Scientist: The binder covers a largely hydrophobic patch, edged with charged residues, near the C-terminus of a Chloroflexota NADH-quinone oxidoreductase chain.

Target: MPVQALTGAELAERLNQGVPASVERWEGGVVWVEPSKVEDVARFLRDDSSLDFQFLNAISAIDFIEYFDVVYHLTSFRLQHTAVIKTRLHGRESLSVPSVYHVWQGADFQEREVWDLMGVEFQGHPNMKRIMLWEGFEGHPLRKDFL

Starting minibinder: SKKKRVLIEHIIAMRALIIDLLANSNGDGIDEKIKPIRKPVLKYEIKKEPDDPPLANLFKQGLQ

Modelled complex:
Amino acid sequence: MPVQALTGAELAERLNQGVPASVERWEGGVVWVEPSKVEDVARFLRDDSSLDFQFLNAISAIDFIEYFDVVYHLTSFRLQHTAVIKTRLHGRESLSVPSVYHVWQGADFQEREVWDLMGVEFQGHPNMKRIMLWEGFEGHPLRKDFL
Amino acid sequence: SKKKRVLIEHIIAMRALIIDLLANSNGDGIDEKIKPIRKPVLKYEIKKEPDDPPLANLFKQGLQ
Repeated sequence: MPVQALTGAELAERLNQGVPASVERWEGGVVWVEPSKVEDVARFLRDDSSLDFQFLNAISAIDFIEYFDVVYHLTSFRLQHTAVIKTRLHGRESLSVPSVYHVWQGADFQEREVWDLMGVEFQGHPNMKRIMLWEGFEGHPLRKDFL
Repeated sequence: SKKKRVLIEHIIAMRALIIDLLANSNGDGIDEKIKPIRKPVLKYEIKKEPDDPPLANLFKQGLQ
């Protein structure tokens, strides 16, 4: 059965109605959301019956030097559709967003991986420890300026 | 650089290990299972290097 990706415009319209002031912009198949609204957006995307995003495929981060995008890939198996949500964090220090641990259990180890390797902290995660690198490791090795 | 490549190889290996552990145990106790594997390079002991200052030995362990 084919899985359809929602367009950014469709997703942005739904988010503007369900979580006001959460959409910063959209382009193609992607919506950027206000960092402080990430948990509320996640909960809406999971709970709205016409969206029903019950599955978190992946969390990743992209280092664009002057800012980072945190990327969420979502699937609704019941509705056979997918979505891509991003949130943009400016700067290179003290980067954080609310955890979505309480929205999708699959966020547990993926948020730890992103923090470990890229240095984005997830506020409210119950066990924010390195998972790939050892205790005492300094820095975040997948950043573009890591030596 | 060679140090970053070794570190990336370590990360890839840890990812594969974690995926395998999750397939077999649903993540229960994962921190205790990965702890020995992550740590062995932190306690590198350098002996018979009379020209090295003691603090330099702490920074020669792999990519940590």

How do they meet?

Colleague: Two binder helices lie across the target's surface from Phe109 to Phe146. All structures and binding changes here are computed, and none is confirmed by measurement.

Scientist: Take binder substitutions Ile11 to Glu, Arg15 to Tyr and Gly27 to Asp. Ile11 contacts target Leu117 and Pro141, Arg15 salt-bridges Glu113, and Gly27 grazes Phe109. Any binding penalty?

Colleague: Yes, a predicted penalty, with no reliable placement on the target. Putting charge into a hydrophobic contact and removing a salt bridge could both contribute.

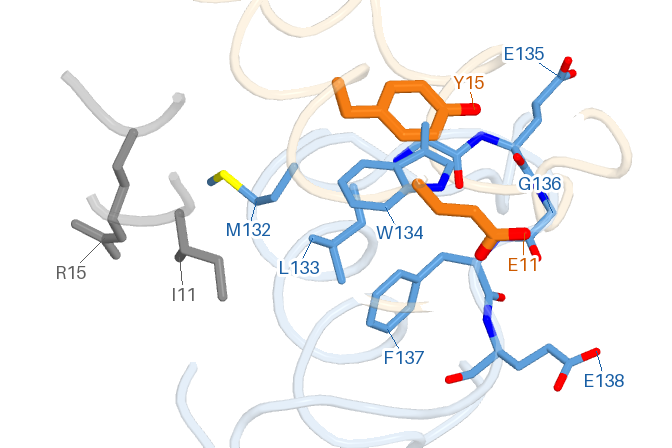
Ile11 to Glu and Arg15 to Tyr, overlaid on the earlier pose near target Met132 to Glu138, with old side chains gray, new ones orange and target residues blue. Here and below, any dashes link polar atoms that lie close in one sampled model; a bond that most other predictions lack is treated as absent in the text.

Scientist: Ile18 touches target Ile131 and Met132, and Arg38 hydrogen-bonds to the backbone of Arg130 and Leu133. Do Ile18 to Leu, Gly27 to Val and Arg38 to Leu strengthen or weaken the complex?

Colleague: They weaken it in the prediction, leaving the binding position uncertain. Leucine's side chain cannot make arginine's hydrogen bonds, which may be why.

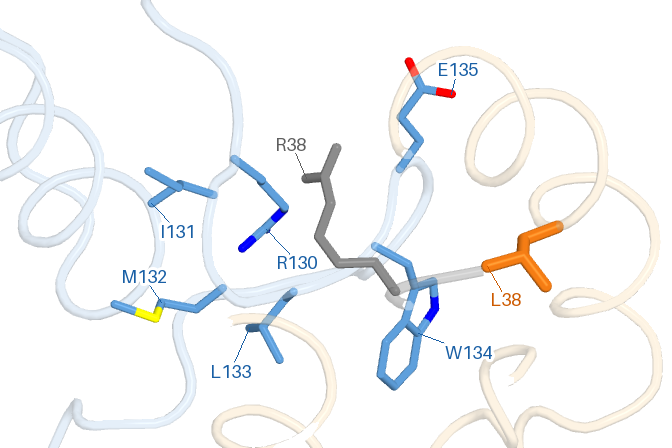
Arg38 to Leu, overlaid on the earlier pose beside target Arg130 to Glu135.

Scientist: Could Gly27 to Asn, Val41 to Ile and Leu42 to Ile weaken the interaction? Leu42 rests against target Trp134, while Val41 has no lasting contact.

Colleague: Unlikely; it is expected to stay similar, so we keep the starting design. Asn27 meets Phe109, and Ile41 reaches Trp134 as Ile42 leaves it, perhaps an even trade.

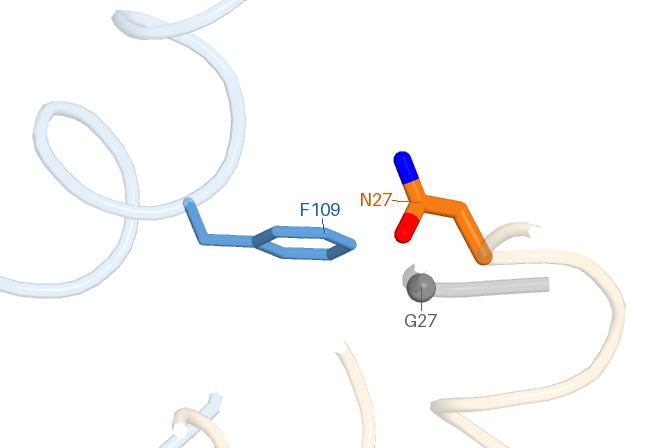
Gly27 to Asn beside target Phe109.

Scientist: Met14 and Arg15 touch target Met132, and Ile30 touches Phe109. Explain whether Met14 to Asn, Arg15 to Asn and Ile30 to Gly gain or lose affinity.

Colleague: The mutant loses predicted affinity and has no dependable pose. It probably gives up hydrophobic contact on both helices, along with the Glu113 salt bridge.

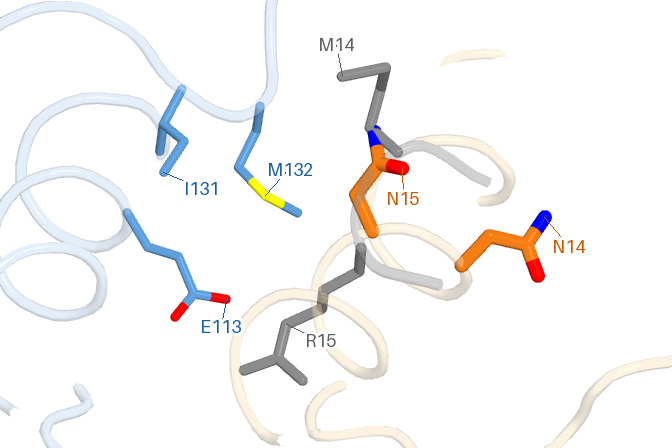
Arg15 to Asn and Met14 to Asn near target Glu113, Ile131 and Met132.

Scientist: Any penalty from His10 to Phe, Pro36 to Ala and Tyr44 to Gln? Only His10 steadily contacts the target, hydrogen-bonding to Met132's backbone.

Colleague: None; it's a large predicted bonus, and this becomes the best design so far. Phe10 lies against Leu133 and Trp134, binder Leu58 reaches Trp134, and Arg38 now bonds to the backbone of Ile131, Met132 and Leu133. Better hydrophobic burial may help, and alanine suits a helix better than proline, but no substitution is tested alone.

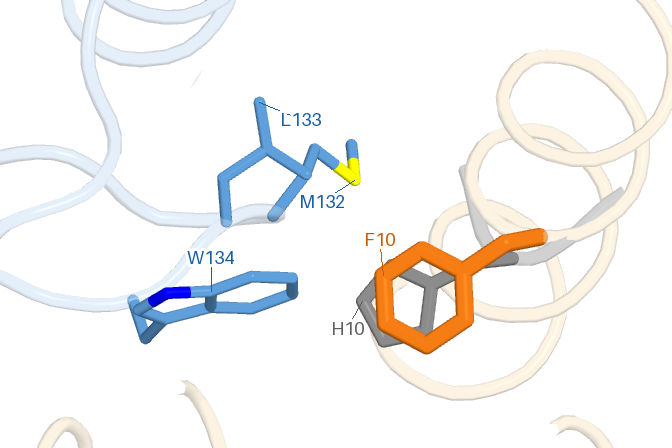
His10 to Phe beside target Met132, Leu133 and Trp134.

Scientist: On that design, do Leu7 to Phe, Leu22 to Ser and Gln61 to Tyr strengthen or weaken the complex? Leu7 contacts target Phe137, Pro141 and Phe146, Leu22 touches Phe109, and Gln61 hydrogen-bonds to Trp134.

Colleague: They weaken the modelled complex greatly. Phe7 and Ser22 keep the same partners, but Tyr61 only brushes Trp134, Phe10 loses it, and Arg38 drops its Leu133 bond. A looser fit around that tryptophan may be responsible.

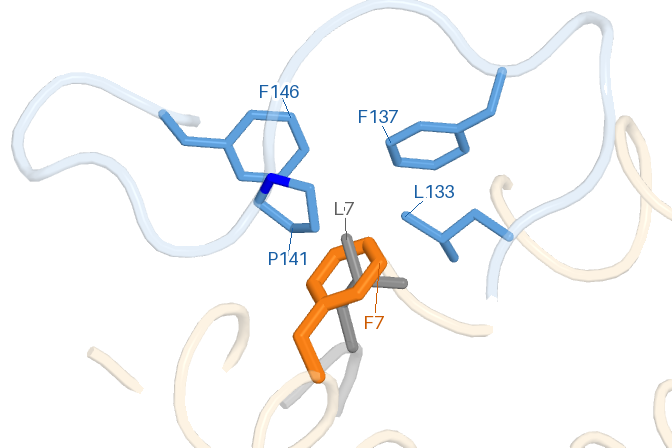
Leu7 to Phe among target Leu133, Phe137, Pro141 and Phe146.

Scientist: Could Leu42 to Ile, Pro54 to Lys and Ala56 to Val weaken the interaction? Of these, only Leu42 steadily touches the target, at Trp134.

Colleague: Unlikely; they are predicted to strengthen it, so all three join the best design so far. Ile42 holds Trp134, while Lys54 and Val56 make no lasting contact. Binder Lys3 gains Phe146 and a hydrogen bond to Leu147's backbone. The effect may be indirect, since the substituted positions' contacts don't explain it.

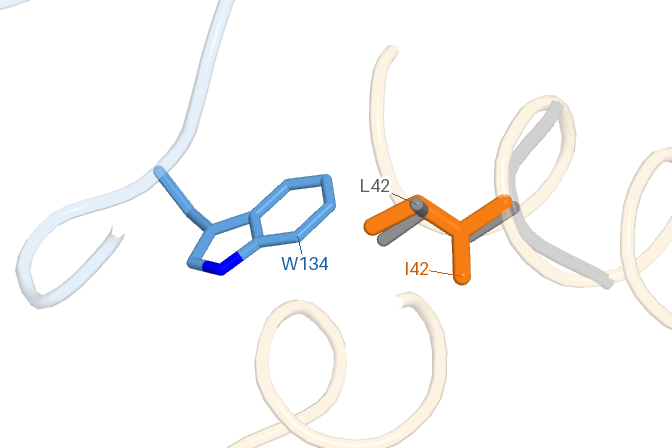
Leu42 to Ile beside target Trp134.

Scientist: Lys4 bonds to target Arg143's backbone, Leu7 contacts Phe137 and Phe146, and Arg38 touches Trp134 besides making its backbone bonds. Does a mutant with Lys4 to Pro, Leu7 to Phe and Arg38 to Lys gain or lose affinity?

Colleague: It loses much predicted affinity. Lys38 keeps the bonds but leaves Trp134. Pro4 and Phe7 reach Leu147, while the Arg143 bond and Lys3's contacts disappear. Proline or the bulkier ring may disturb the start of the first helix.

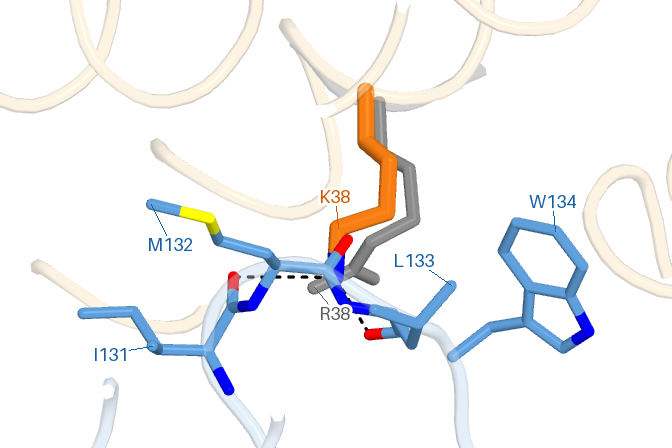
Arg38 to Lys beside target Ile131 to Trp134.

Scientist: Any penalty from Phe10 to Tyr, Arg15 to Glu and Phe59 to Tyr? Both phenylalanines touch target Trp134, and Arg15 pairs with Glu113.

Colleague: Yes, a heavy predicted penalty. Both tyrosines keep Trp134, and Tyr10 bonds to Met132's backbone, but Glu15 puts negative charge beside Glu113. Repulsion is a likely contributor, and Lys3 also loses Phe146 and its hydrogen bond.

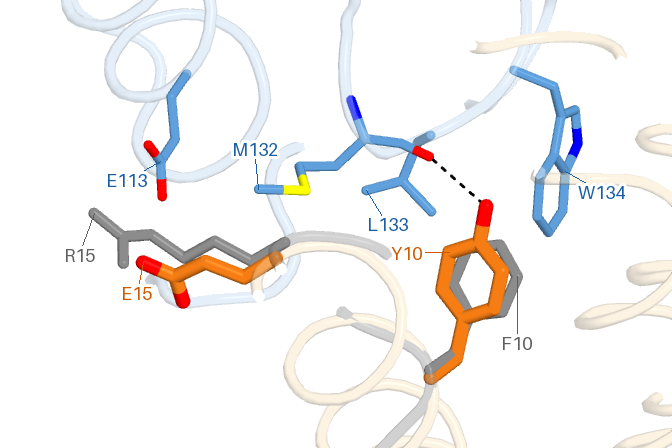
Phe10 to Tyr and Arg15 to Glu near target Glu113 and Met132 to Trp134.

Scientist: Phe10 covers target Leu133 and Trp134, and Ile30 meets Phe109. Asp31 salt-bridges Arg112 and Lys129 and hydrogen-bonds to Asn127. Do Phe10 to Met, Ile30 to Asp and Asp31 to Asn strengthen or weaken the complex?

Colleague: They weaken it sharply in the prediction, and no convincing pose emerges. Neutral asparagine cannot form salt bridges, and aspartate probably suits Phe109 poorly.

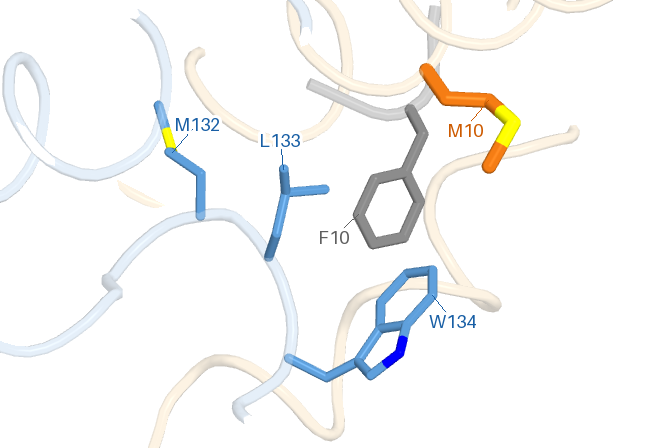
Phe10 to Met beside target Met132, Leu133 and Trp134.

Scientist: Could Arg15 to Gln, Asp31 to Trp and Gly62 to Asn weaken the interaction? The first two residues form salt bridges, and Gly62 skims target Trp134.

Colleague: Yes, a large weakening is expected, again without a trustworthy placement. Removing the charge partners of both Glu113 and the Arg112 and Lys129 pair is a plausible cause.

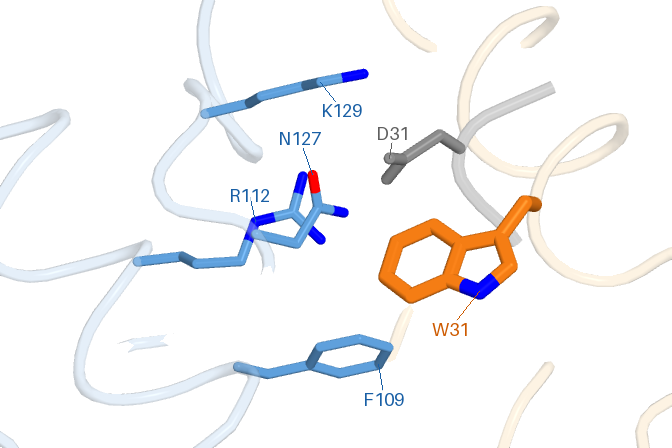
Asp31 to Trp near target Phe109, Arg112, Asn127 and Lys129.

Scientist: Lys3 holds target Phe146 and Leu147, Phe10 covers Leu133 and Trp134, and Arg15 pairs with Glu113. Do Lys3 to Arg, Phe10 to His and Arg15 to Ser gain or lose affinity?

Colleague: They lose predicted affinity. Arg3 keeps Phe146 and the Leu147 bond. His10 bonds to Met132's backbone but leaves Leu133, and Ser15 touches only Met132. The restored hydrogen bond apparently cannot offset the lost packing and salt bridge.

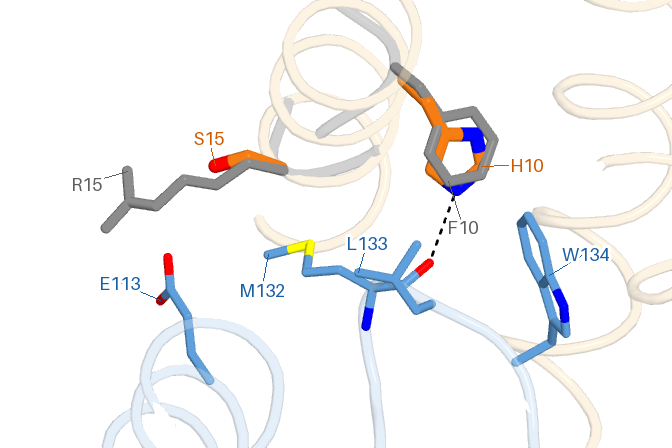
Phe10 to His and Arg15 to Ser near target Glu113 and Met132 to Trp134.

Scientist: Any penalty from Leu7 to Phe, Asp31 to Thr and Phe59 to Tyr? The original residues contact target Phe137 and Phe146, Arg112 and Lys129, and Trp134, respectively.

Colleague: Yes, a large computed penalty. Phe7 adds Pro141, but Thr31 and Tyr59 have no stable contacts, and Lys3 loses Phe146 and its bond. The missing salt bridges likely matter, though every Phe7 mutant so far also fares badly.

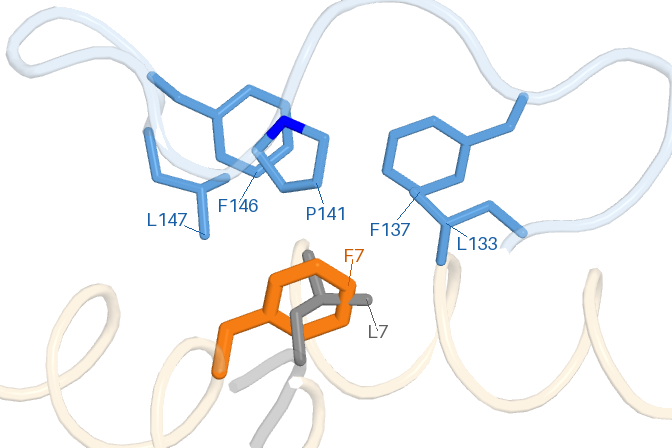
Leu7 to Phe among target Leu133, Phe137, Pro141, Phe146 and Leu147.

Scientist: Do Lys3 to Asn, Leu58 to Ile and Gly62 to Leu strengthen or weaken the complex? Lys3 holds the target's C-terminus, Leu58 touches Trp134 and Phe137, and Gly62 grazes Trp134.

Colleague: They are predicted to weaken it. Asn3 disengages, perhaps being too short, and Ile58 loses Phe137. Leu62 gains Trp134 but may crowd it, since Ile42's contact and Gln61's hydrogen bond disappear.

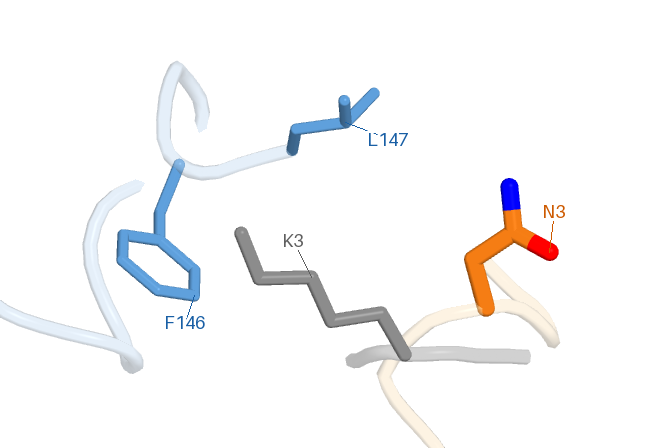
Lys3 to Asn near target Phe146 and Leu147.

Scientist: Could Lys4 to Leu, Arg38 to Leu and Gln61 to Trp weaken the interaction? The originals hydrogen-bond to target Arg143, Ile131 through Leu133, and Trp134, respectively.

Colleague: Yes, the predicted weakening is severe, and the pose is unresolved. Trading three polar side chains for hydrophobic ones probably sacrifices bonds that position the binder.

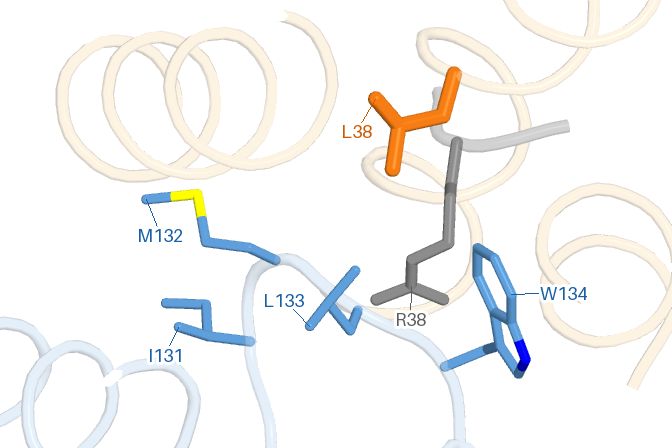
Arg38 to Leu, overlaid on the earlier pose beside target Ile131 to Trp134.

Scientist: Leu22 touches target Phe109, Arg38 grips the Ile131 to Trp134 stretch, and Leu58 meets Trp134 and Phe137. Do Leu22 to Gln, Arg38 to Lys and Leu58 to Phe gain or lose affinity?

Colleague: They lose a great deal of predicted affinity. Gln22 and Phe58 keep their partners, but Lys38 loses Trp134 and the Met132 bond, and the Lys3 and Gln61 hydrogen bonds vanish. Lysine may be a poor stand-in for arginine's broad, flat tip.

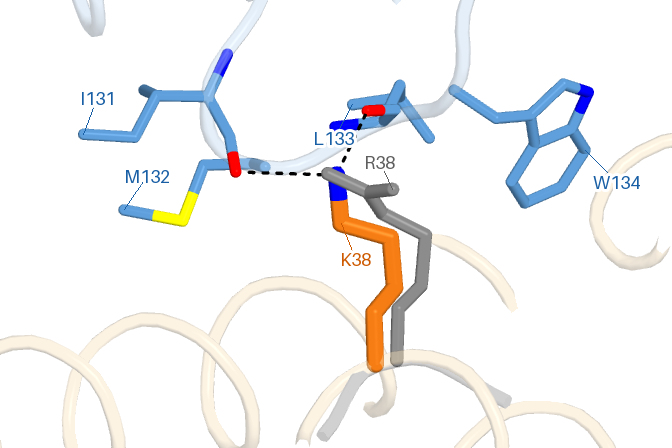
Arg38 to Lys beside target Ile131 to Trp134.

Scientist: Which design is best overall?

Colleague: The one carrying His10 to Phe, Pro36 to Ala, Leu42 to Ile, Tyr44 to Gln, Pro54 to Lys and Ala56 to Val. It is predicted to bind far better than the start, with a confidently modelled interface.

Its sequence: SKKKRVLIEFIIAMRALIIDLLANSNGDGIDEKIKAIRKPVIKQEIKKEPDDPKLVNLFKQGLQ

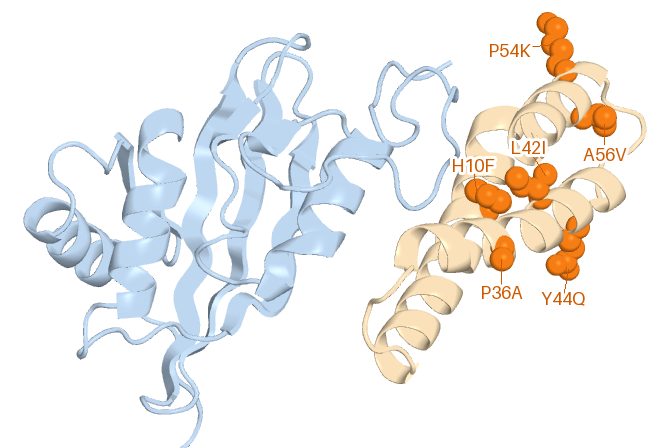
The final complex, with the target pale blue, the binder pale orange and side chains that differ from the start as orange spheres.

Scientist: What does this target want from a binder?

Colleague: The predictions favor surrounding target Trp134 with binder Phe10, Ile42, Leu58, Phe59 and a hydrogen-bonding Gln61. They favor Arg38 against the Ile131 to Leu133 backbone, positive Arg15 opposite Glu113, and negative Asp31 opposite Arg112 and Lys129. Aliphatic side chains at binder positions 7, 11, 18, 22 and 30 cover the remaining hydrophobic surface, while Lys3 and Lys4 hold the C-terminal stretch.

They disfavor removing or reversing the paired charges, replacing Arg38, enlarging Leu7 to Phe, and making the hydrophobic contacts polar. Because the substitutions come in groups, each single-position preference remains an inference.